# Mutating a minibinder against a Rhodobacterales acyl dehydratase

A methionine projects from a short helix of the target, an acyl dehydratase from Rhodobacterales, beside a strand whose backbone is available for pairing. A 93-residue minibinder lays its own β-sheet across this site. All structures and binding effects here are computed, and none is measured.

Target sequence: MQARIPLADLRAMAGQELGVSDWQLLDQARVTAFAEATGDHADIHTRPDSAAAQALGGTIAHGFLTLSLLSSMLQQFLPGVEGYNGLNSGFDRVRFTAPVPVGSRVRGRFALDRLEDAPSGGLALRWSAKVEIDGQDRPALVAIWLNRFIPITGS

Starting binder: METVELKVDENITLKVRLGEIVLVFQVRYKEEGEERQFSLAFRKEGERYVVTFFGTKKDRKVAKKLAKELKRKLKKSPNNGEALERLKEVYSN

Predicted starting complex, target first:
Amino acid sequence: MQARIPLADLRAMAGQELGVSDWQLLDQARVTAFAEATGDHADIHTRPDSAAAQALGGTIAHGFLTLSLLSSMLQQFLPGVEGYNGLNSGFDRVRFTAPVPVGSRVRGRFALDRLEDAPSGGLALRWSAKVEIDGQDRPALVAIWLNRFIPITGS
Amino acid sequence: METVELKVDENITLKVRLGEIVLVFQVRYKEEGEERQFSLAFRKEGERYVVTFFGTKKDRKVAKKLAKELKRKLKKSPNNGEALERLKEVYSN
């Protein structure tokens, strides 16, 4: 497990692409577990034998599943910032740009567009993120993702 | 802000950005047909560089080897500007 990152080194990355996560498999079991967790049981995600899924060539992952992976993907190479807790703050933009067939491998590509000071010693981070699909040119999604980092030592 | 692209070998390319305090390396590399990318931040503390790694467990072996190589090549450079010029000399061809 990688050590938490010094703030000064993260600031130096502003305006830079950090890298890509490892590939991970989105198999039917993962997609079905996400359906169970969220209640979205649409045939295109959960029933490979349905006419709806077969019209797509098989089941596909939920767009929201691919979006939900951003946090764990980023954590693979940015596990945290020394002295801070990180929180999702929102998105300025999310576009789902290609369907993700079940059985595909995906990874995240992250650029730190901006890191700014926020009230109470906090930090506001803005990421350009892509979820890439192995073997395809079009990404599963592109996003402008906002994080807030809150000092651990107090309020 | 000076940004330079350098080729370490047929599989590894660096994009180097000179900051006032931190020298930033964006590392692109190819391994077993897979293109990967991670980053290293070199911050000079006294006479040595402290290196921060922005990469995954899969990148770790390449990153560790590259960081050691870069530290060795830069250890005599008094500042990041001269460090960058040194790297241009080492990887020029």

Every mutation is in the binder. Each trial builds on the baseline, the best design so far, and is compared with it.

## Trial 1: R17H + E34Q + A41M + T52V

Binder R17 touches target A14 and Q16, E34 hydrogen-bonds to target W23, A41 rests on target D9, and T52 meets target I5 and D9. Predicted binding with these mutations holds, and the baseline stays. Binder M41 reaches target M13 and H17 bonds to target Q16, but the hydrogen bonds to target A14, W23 and D9 disappear. Gains and losses may cancel.

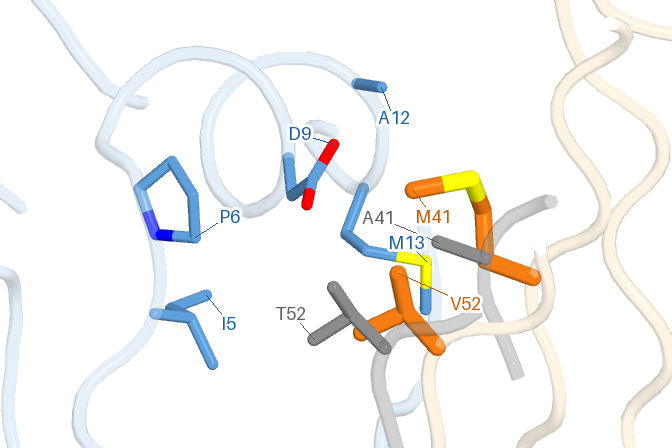
T52V and A41M near target I5, D9 and M13, with old side chains gray, new ones orange and target residues blue. Dashes in these pictures mark polar contacts in a single prediction; the description keeps to bonds found in a majority of the models.

## Trial 2: E35K + R43K

The binder's E35 backbone hydrogen-bonds to target R107, and R43 forms a salt bridge with target D9. Computed affinity following E35K + R43K turns out lower. Both interactions survive, though binder S39 loses its packing against target L18. The contacts explain little; a positive charge near target R107 may be unwelcome.

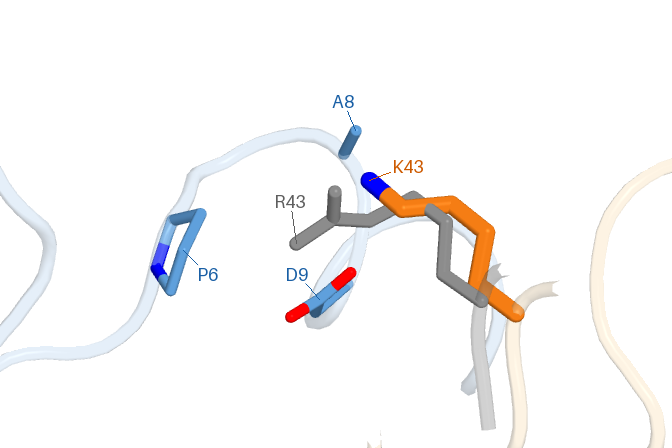
R43K beside target P6, A8 and D9.

## Trial 3: F53T + F54G

Binder F53 lies against target Q2, while F54 nestles among target I5, D9, L10, M13 and L18. In this variant, the modelled bond with the target is far weaker than in the baseline. No reliable binding arrangement emerges. Glycine probably leaves the largely hydrophobic patch unfilled, although F53T may contribute.

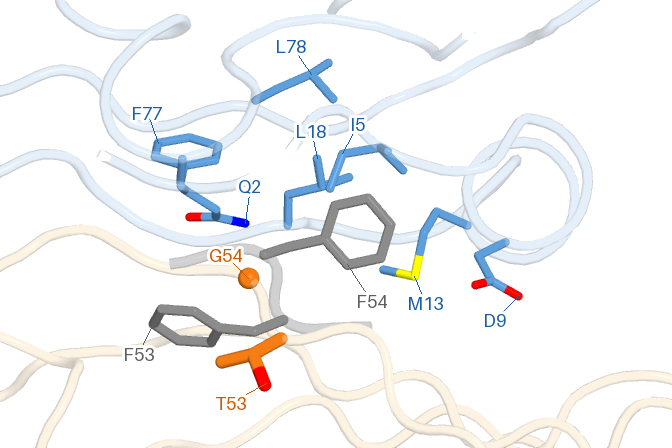
F54G and F53T laid onto the earlier design's pose, near target Q2, I5, M13 and L18.

## Trial 4: E35Q + T56N

Binder E35 bonds to target R107. T56 fits against target S21, D22, Q76 and F77, hydrogen-bonding to D22. Predicted binding with this pair worsens. Binder N56 bonds to the target V20 backbone but leaves Q76 and F77, while Q35 has no lasting contact. Binder Q37 also loses its backbone pairing with target V20, suggesting a loosened strand junction.

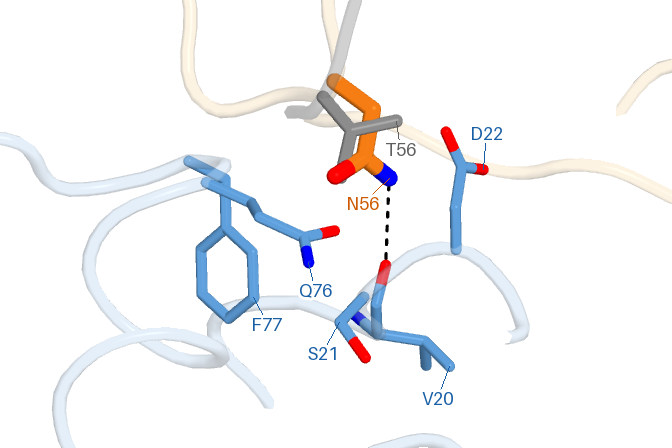
T56N among target V20, S21, D22, Q76 and F77.

## Trial 5: V24Y + Q26L + R43N + R60M

Binder V24 covers target A12 and M13, Q26 bonds to the target E17 backbone, R43 pairs with target D9, and R60 grazes target M1 and Q2. Modelled affinity following these mutations turns out lower. Binder Y24 now bonds to the target E17 backbone and L26 leans on that residue, but N43 and M60 make no stable contact. Losing the salt bridge is one plausible cost.

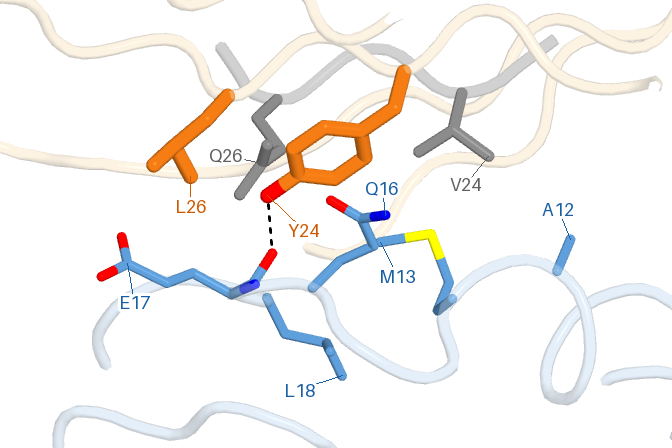
V24Y and Q26L beside target M13, Q16 and E17.

## Trial 6: Q26I + E35K + F38L + F53Y

Binder Q26 and E35 hydrogen-bond to target E17 and R107, respectively. F38 skims target L18 and G19, and F53 meets target Q2. This variant's predicted bond with the target is weaker than the baseline's. Binder K35 keeps its backbone bond, but I26, L38 and Y53 make little or no contact, and Q37 unpairs from target V20. Several small losses may add up.

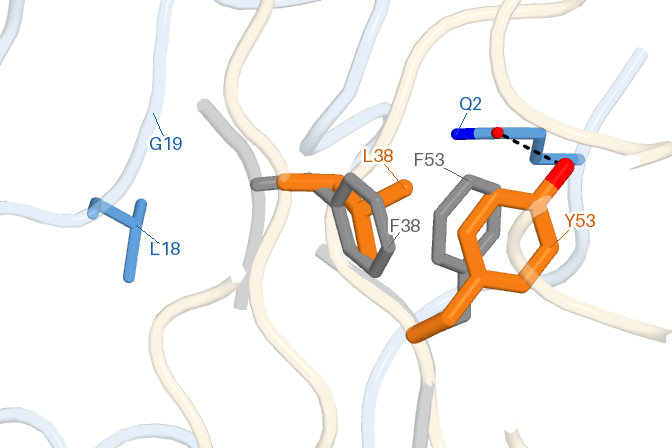
F53Y and F38L near target Q2, L18 and G19.

## Trial 7: Q37P + K58P

Binder Q37 pairs backbone to backbone with target V20 and hydrogen-bonds to target E17 and R109, while K58 brushes target D22. Computed binding with the two prolines worsens. Binder P37 sits against target G19 and V20, and P58 against target D22, but the hydrogen bonds at position 37 vanish. Proline has neither a backbone NH nor a polar side chain, so it likely suits this strand poorly.

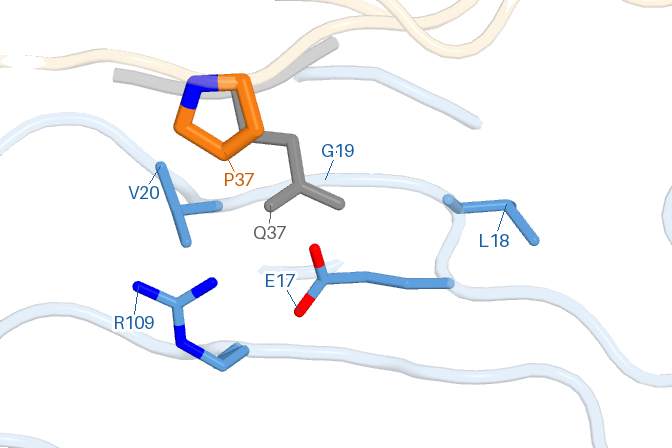
Q37P beside target E17, G19, V20 and R109.

## Trial 8: Q26R + E35I + T52N + K58D

Binder Q26, E35 and T52 hydrogen-bond to target E17, R107 and D9, respectively, and K58 lies near target D22. Predicted affinity following these mutations turns out much lower. The model cannot place the binder with confidence. An aspartate near target D22 could repel it, and asparagine favors strands less than threonine does, but the cause is unresolved.

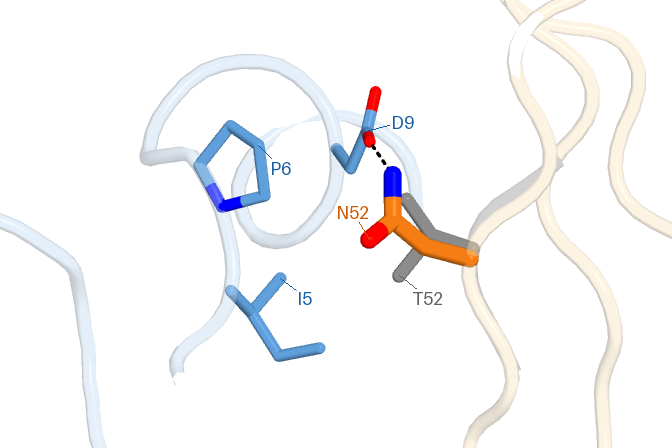
T52N near target I5, P6 and D9.

## Trial 9: R17N + D59E

Binder R17 bonds to the target A14 backbone and leans on target Q16, while D59 just reaches target V20. In the R17N + D59E variant, the computed bond is weaker than in the baseline. Binder N17 hydrogen-bonds to target Q16, E59 approaches target D22, and the backbone bonds to target V20 and R107 are lost. Since H17 makes a similar switch in trial 1 without a net penalty, repulsion from the longer acid seems the likelier culprit.

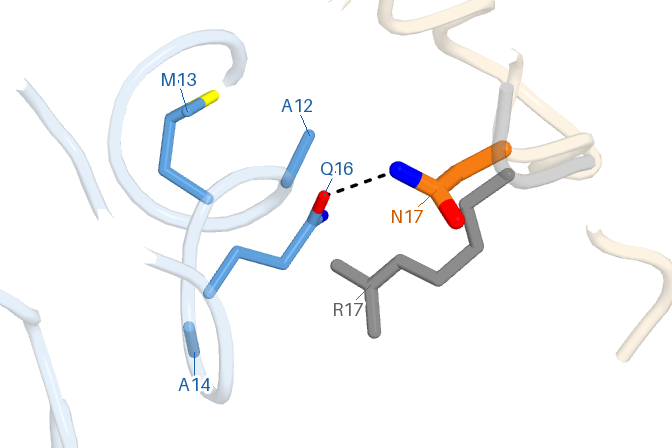
R17N near target A14 and Q16.

## Trial 10: V24Y + Q37R + F54R + R60F

Binder V24 covers target A12 and M13, Q37 bonds to target E17, V20 and R109, F54 fills the hydrophobic patch, and R60 skims the target's N-terminus. Predicted binding with this set worsens sharply. No dependable complex is found. V24Y still allows one in trial 5, so suspicion falls mainly on the arginines: one brings charge into a greasy patch, and the other may repel target R109.

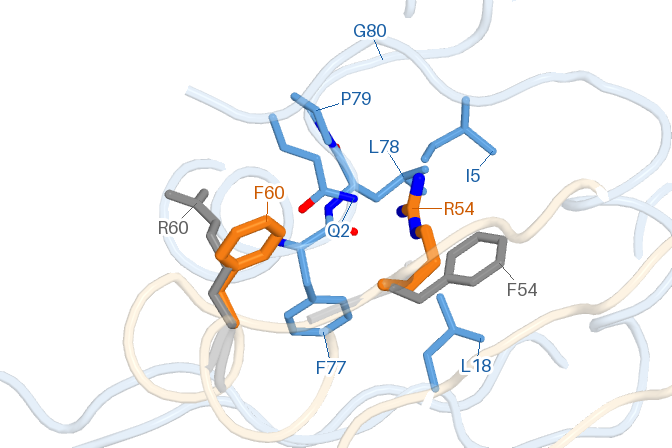
F54R and R60F laid onto the earlier design's pose, near target I5, L18, F77 and L78.

## Trial 11: R43Y + F53Y

Binder R43 pairs with target D9, and F53 touches target Q2. Modelled affinity following R43Y + F53Y turns out far lower. The binder's placement becomes uncertain. Earlier variants carrying F53Y or R43N still dock, so a bulky ring at position 43 may add to the cost of losing the charge.

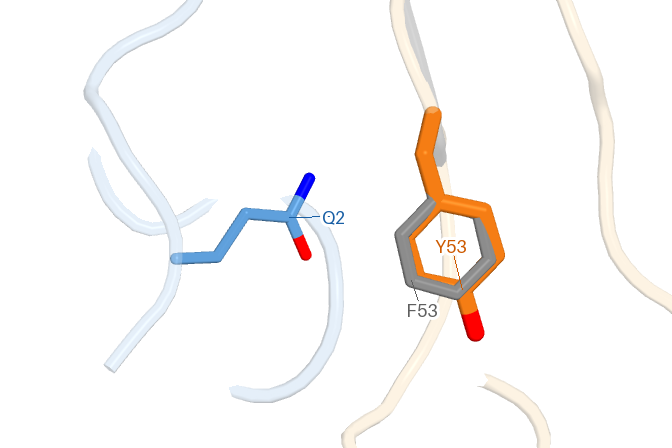
F53Y laid onto the earlier design's pose, beside target Q2.

## Trial 12: R36K + F53L + F54I + G55I

Binder R36 forms a salt bridge with target D22 but also lies near target R107. F53 meets target Q2, F54 occupies the hydrophobic patch, and G55 grazes target Q2, Q76 and F77. This variant's predicted bond with the target is stronger than the baseline's, and all four mutations carry forward.

Binder K36 keeps the salt bridge without crowding target R107. The backbones of binder L53 and I55 hydrogen-bond to target Q2, and I54 contacts target I5, M13 and F77. Less repulsion and new backbone bonds may outweigh the loss of some binder S39 contacts and the approach of binder D59 to target D22. No single mutation can be credited.

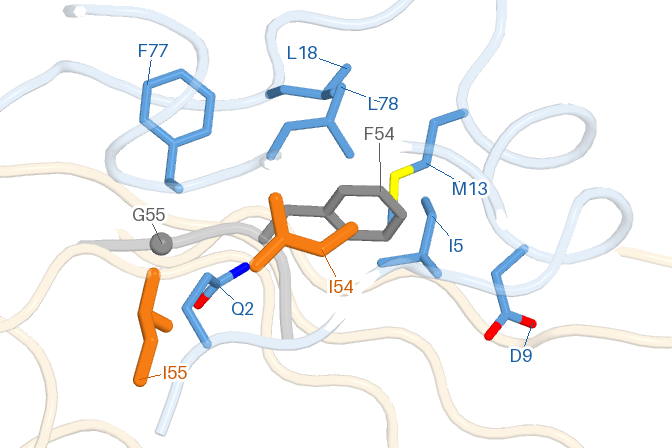
F54I and G55I among target Q2, I5, M13 and F77.

## Trial 13: F38L + S39E

Binder F38 hardly contacts target L18 and G19, whereas S39 pairs with the target L18 backbone and touches target M13. Computed binding with F38L + S39E worsens greatly. No trustworthy docked structure results. F38L permits docking in trial 6, which points to the glutamate, probably too large and too charged for this tight spot.

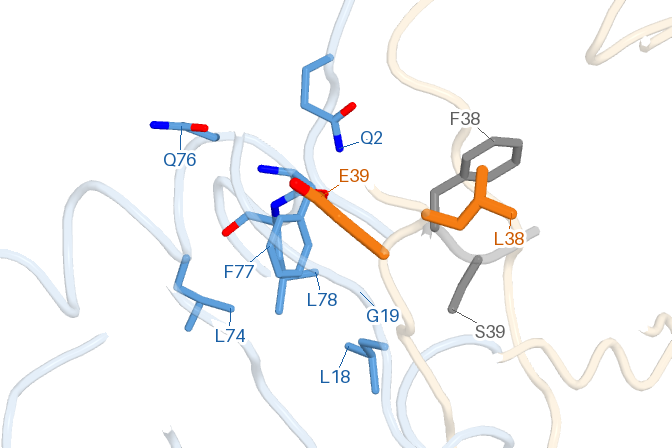
S39E and F38L laid onto the earlier design's pose, near target L18, G19 and F77.

## Trial 14: R17P + V22N

Binder R17 now bonds to the backbones of target A12 and A14 and leans on Q16, while V22 rests on target A12. Predicted affinity following this pair turns out much lower. Binder N22 still touches target A12, but P17 has no persistent contact. Histidine and asparagine at position 17 accompany milder outcomes, so proline may also distort the binder's strand.

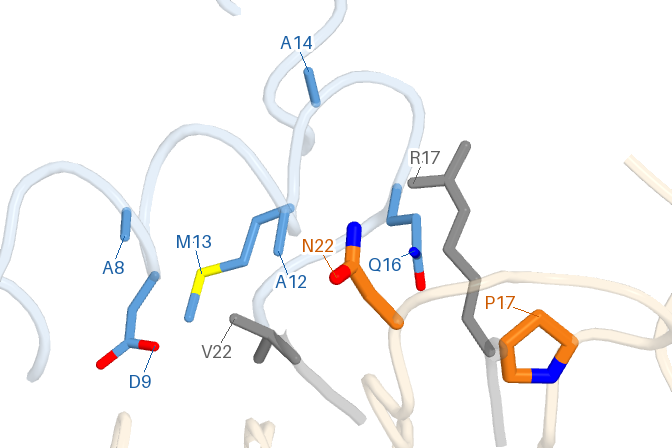
R17P and V22N near target A12, A14 and Q16.

## Trial 15: E34G + K58Q

Binder E34 now only brushes target W23, and K58 lies against target D22. In the E34G + K58Q variant, the modelled bond is stronger than in the baseline, and both mutations are kept. Binder G34 makes no regular contact, while Q58 adds a backbone hydrogen bond to target D22. Binder K36 and Q37 gain bonds to the backbones of target V20 and E17, respectively. A more flexible loop may let the strand settle, though neither mutation is tested alone.

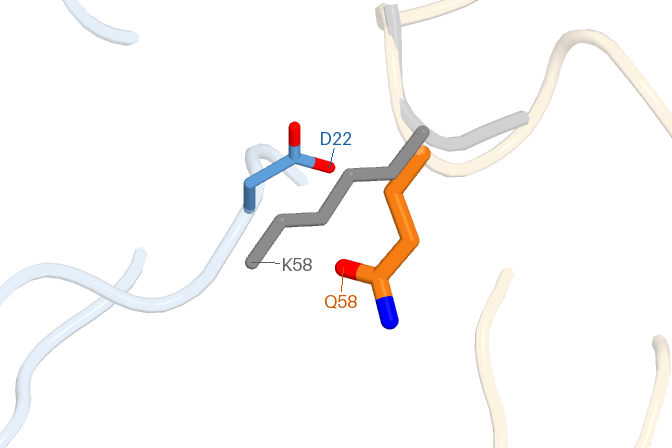
K58Q beside target D22.

## Trial 16: Q26L + L40A + I54L + K57G

Binder Q26 hydrogen-bonds to target Q16 and E17, and I54 contacts target I5, M13 and F77. L40 and K57 lightly touch target M13 and D22, respectively. Predicted binding with these mutations holds, so the baseline stays. Binder L54 additionally reaches target L78, L26 trades its hydrogen bonds for packing against target E17, and A40 and G57 remain marginal. Extra packing may offset the lost polar contacts.

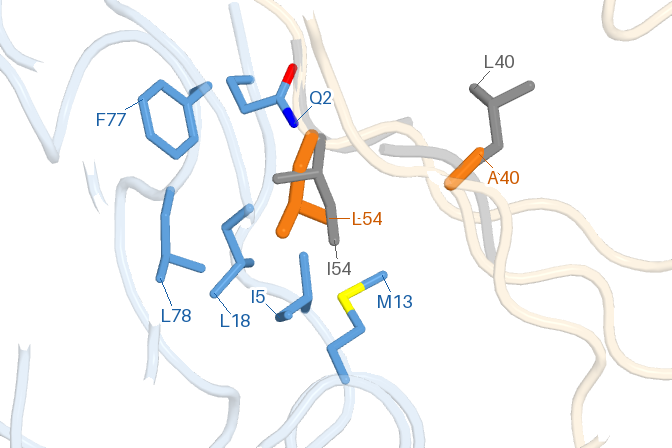
I54L and L40A near target I5, M13, F77 and L78.

## The resulting design

The best design comes from trial 15 and carries E34G + R36K + F53L + F54I + G55I + K58Q. Its interface is confidently modelled, and it is predicted to bind better than the starting design.

Final binder: METVELKVDENITLKVRLGEIVLVFQVRYKEEGGEKQFSLAFRKEGERYVVTLIITKQDRKVAKKLAKELKRKLKKSPNNGEALERLKEVYSN

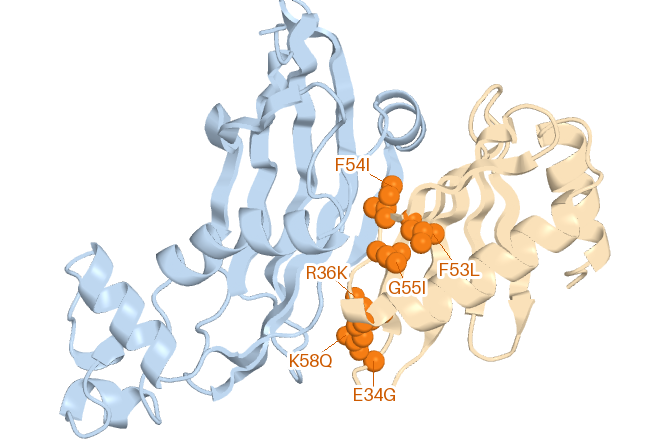
The whole final complex, with the target pale blue, the binder pale orange and side chains that differ from the start as orange spheres.

## What this target wants

The predictions favor a binder strand paired with target L18 and V20, with glutamine at binder position 37 and a small residue such as serine at 39. Position 54 calls for a substantial hydrophobe against target I5 and M13; isoleucine and leucine both appear suitable and also reach target F77.

Around that core, the favored design pairs binder R43 with target D9 and K36 with target D22. Binder R17 bonds to the target helix backbone, E35 to target R107, L53 to target Q2, and T56 and Q58 to target D22.

The predictions disfavor proline in the contacting strands, glycine or charge at binder position 54, a large acid at 39, tyrosine at 43, and further acidic reach toward target D22. Because every trial combines mutations, each of these preferences remains an inference.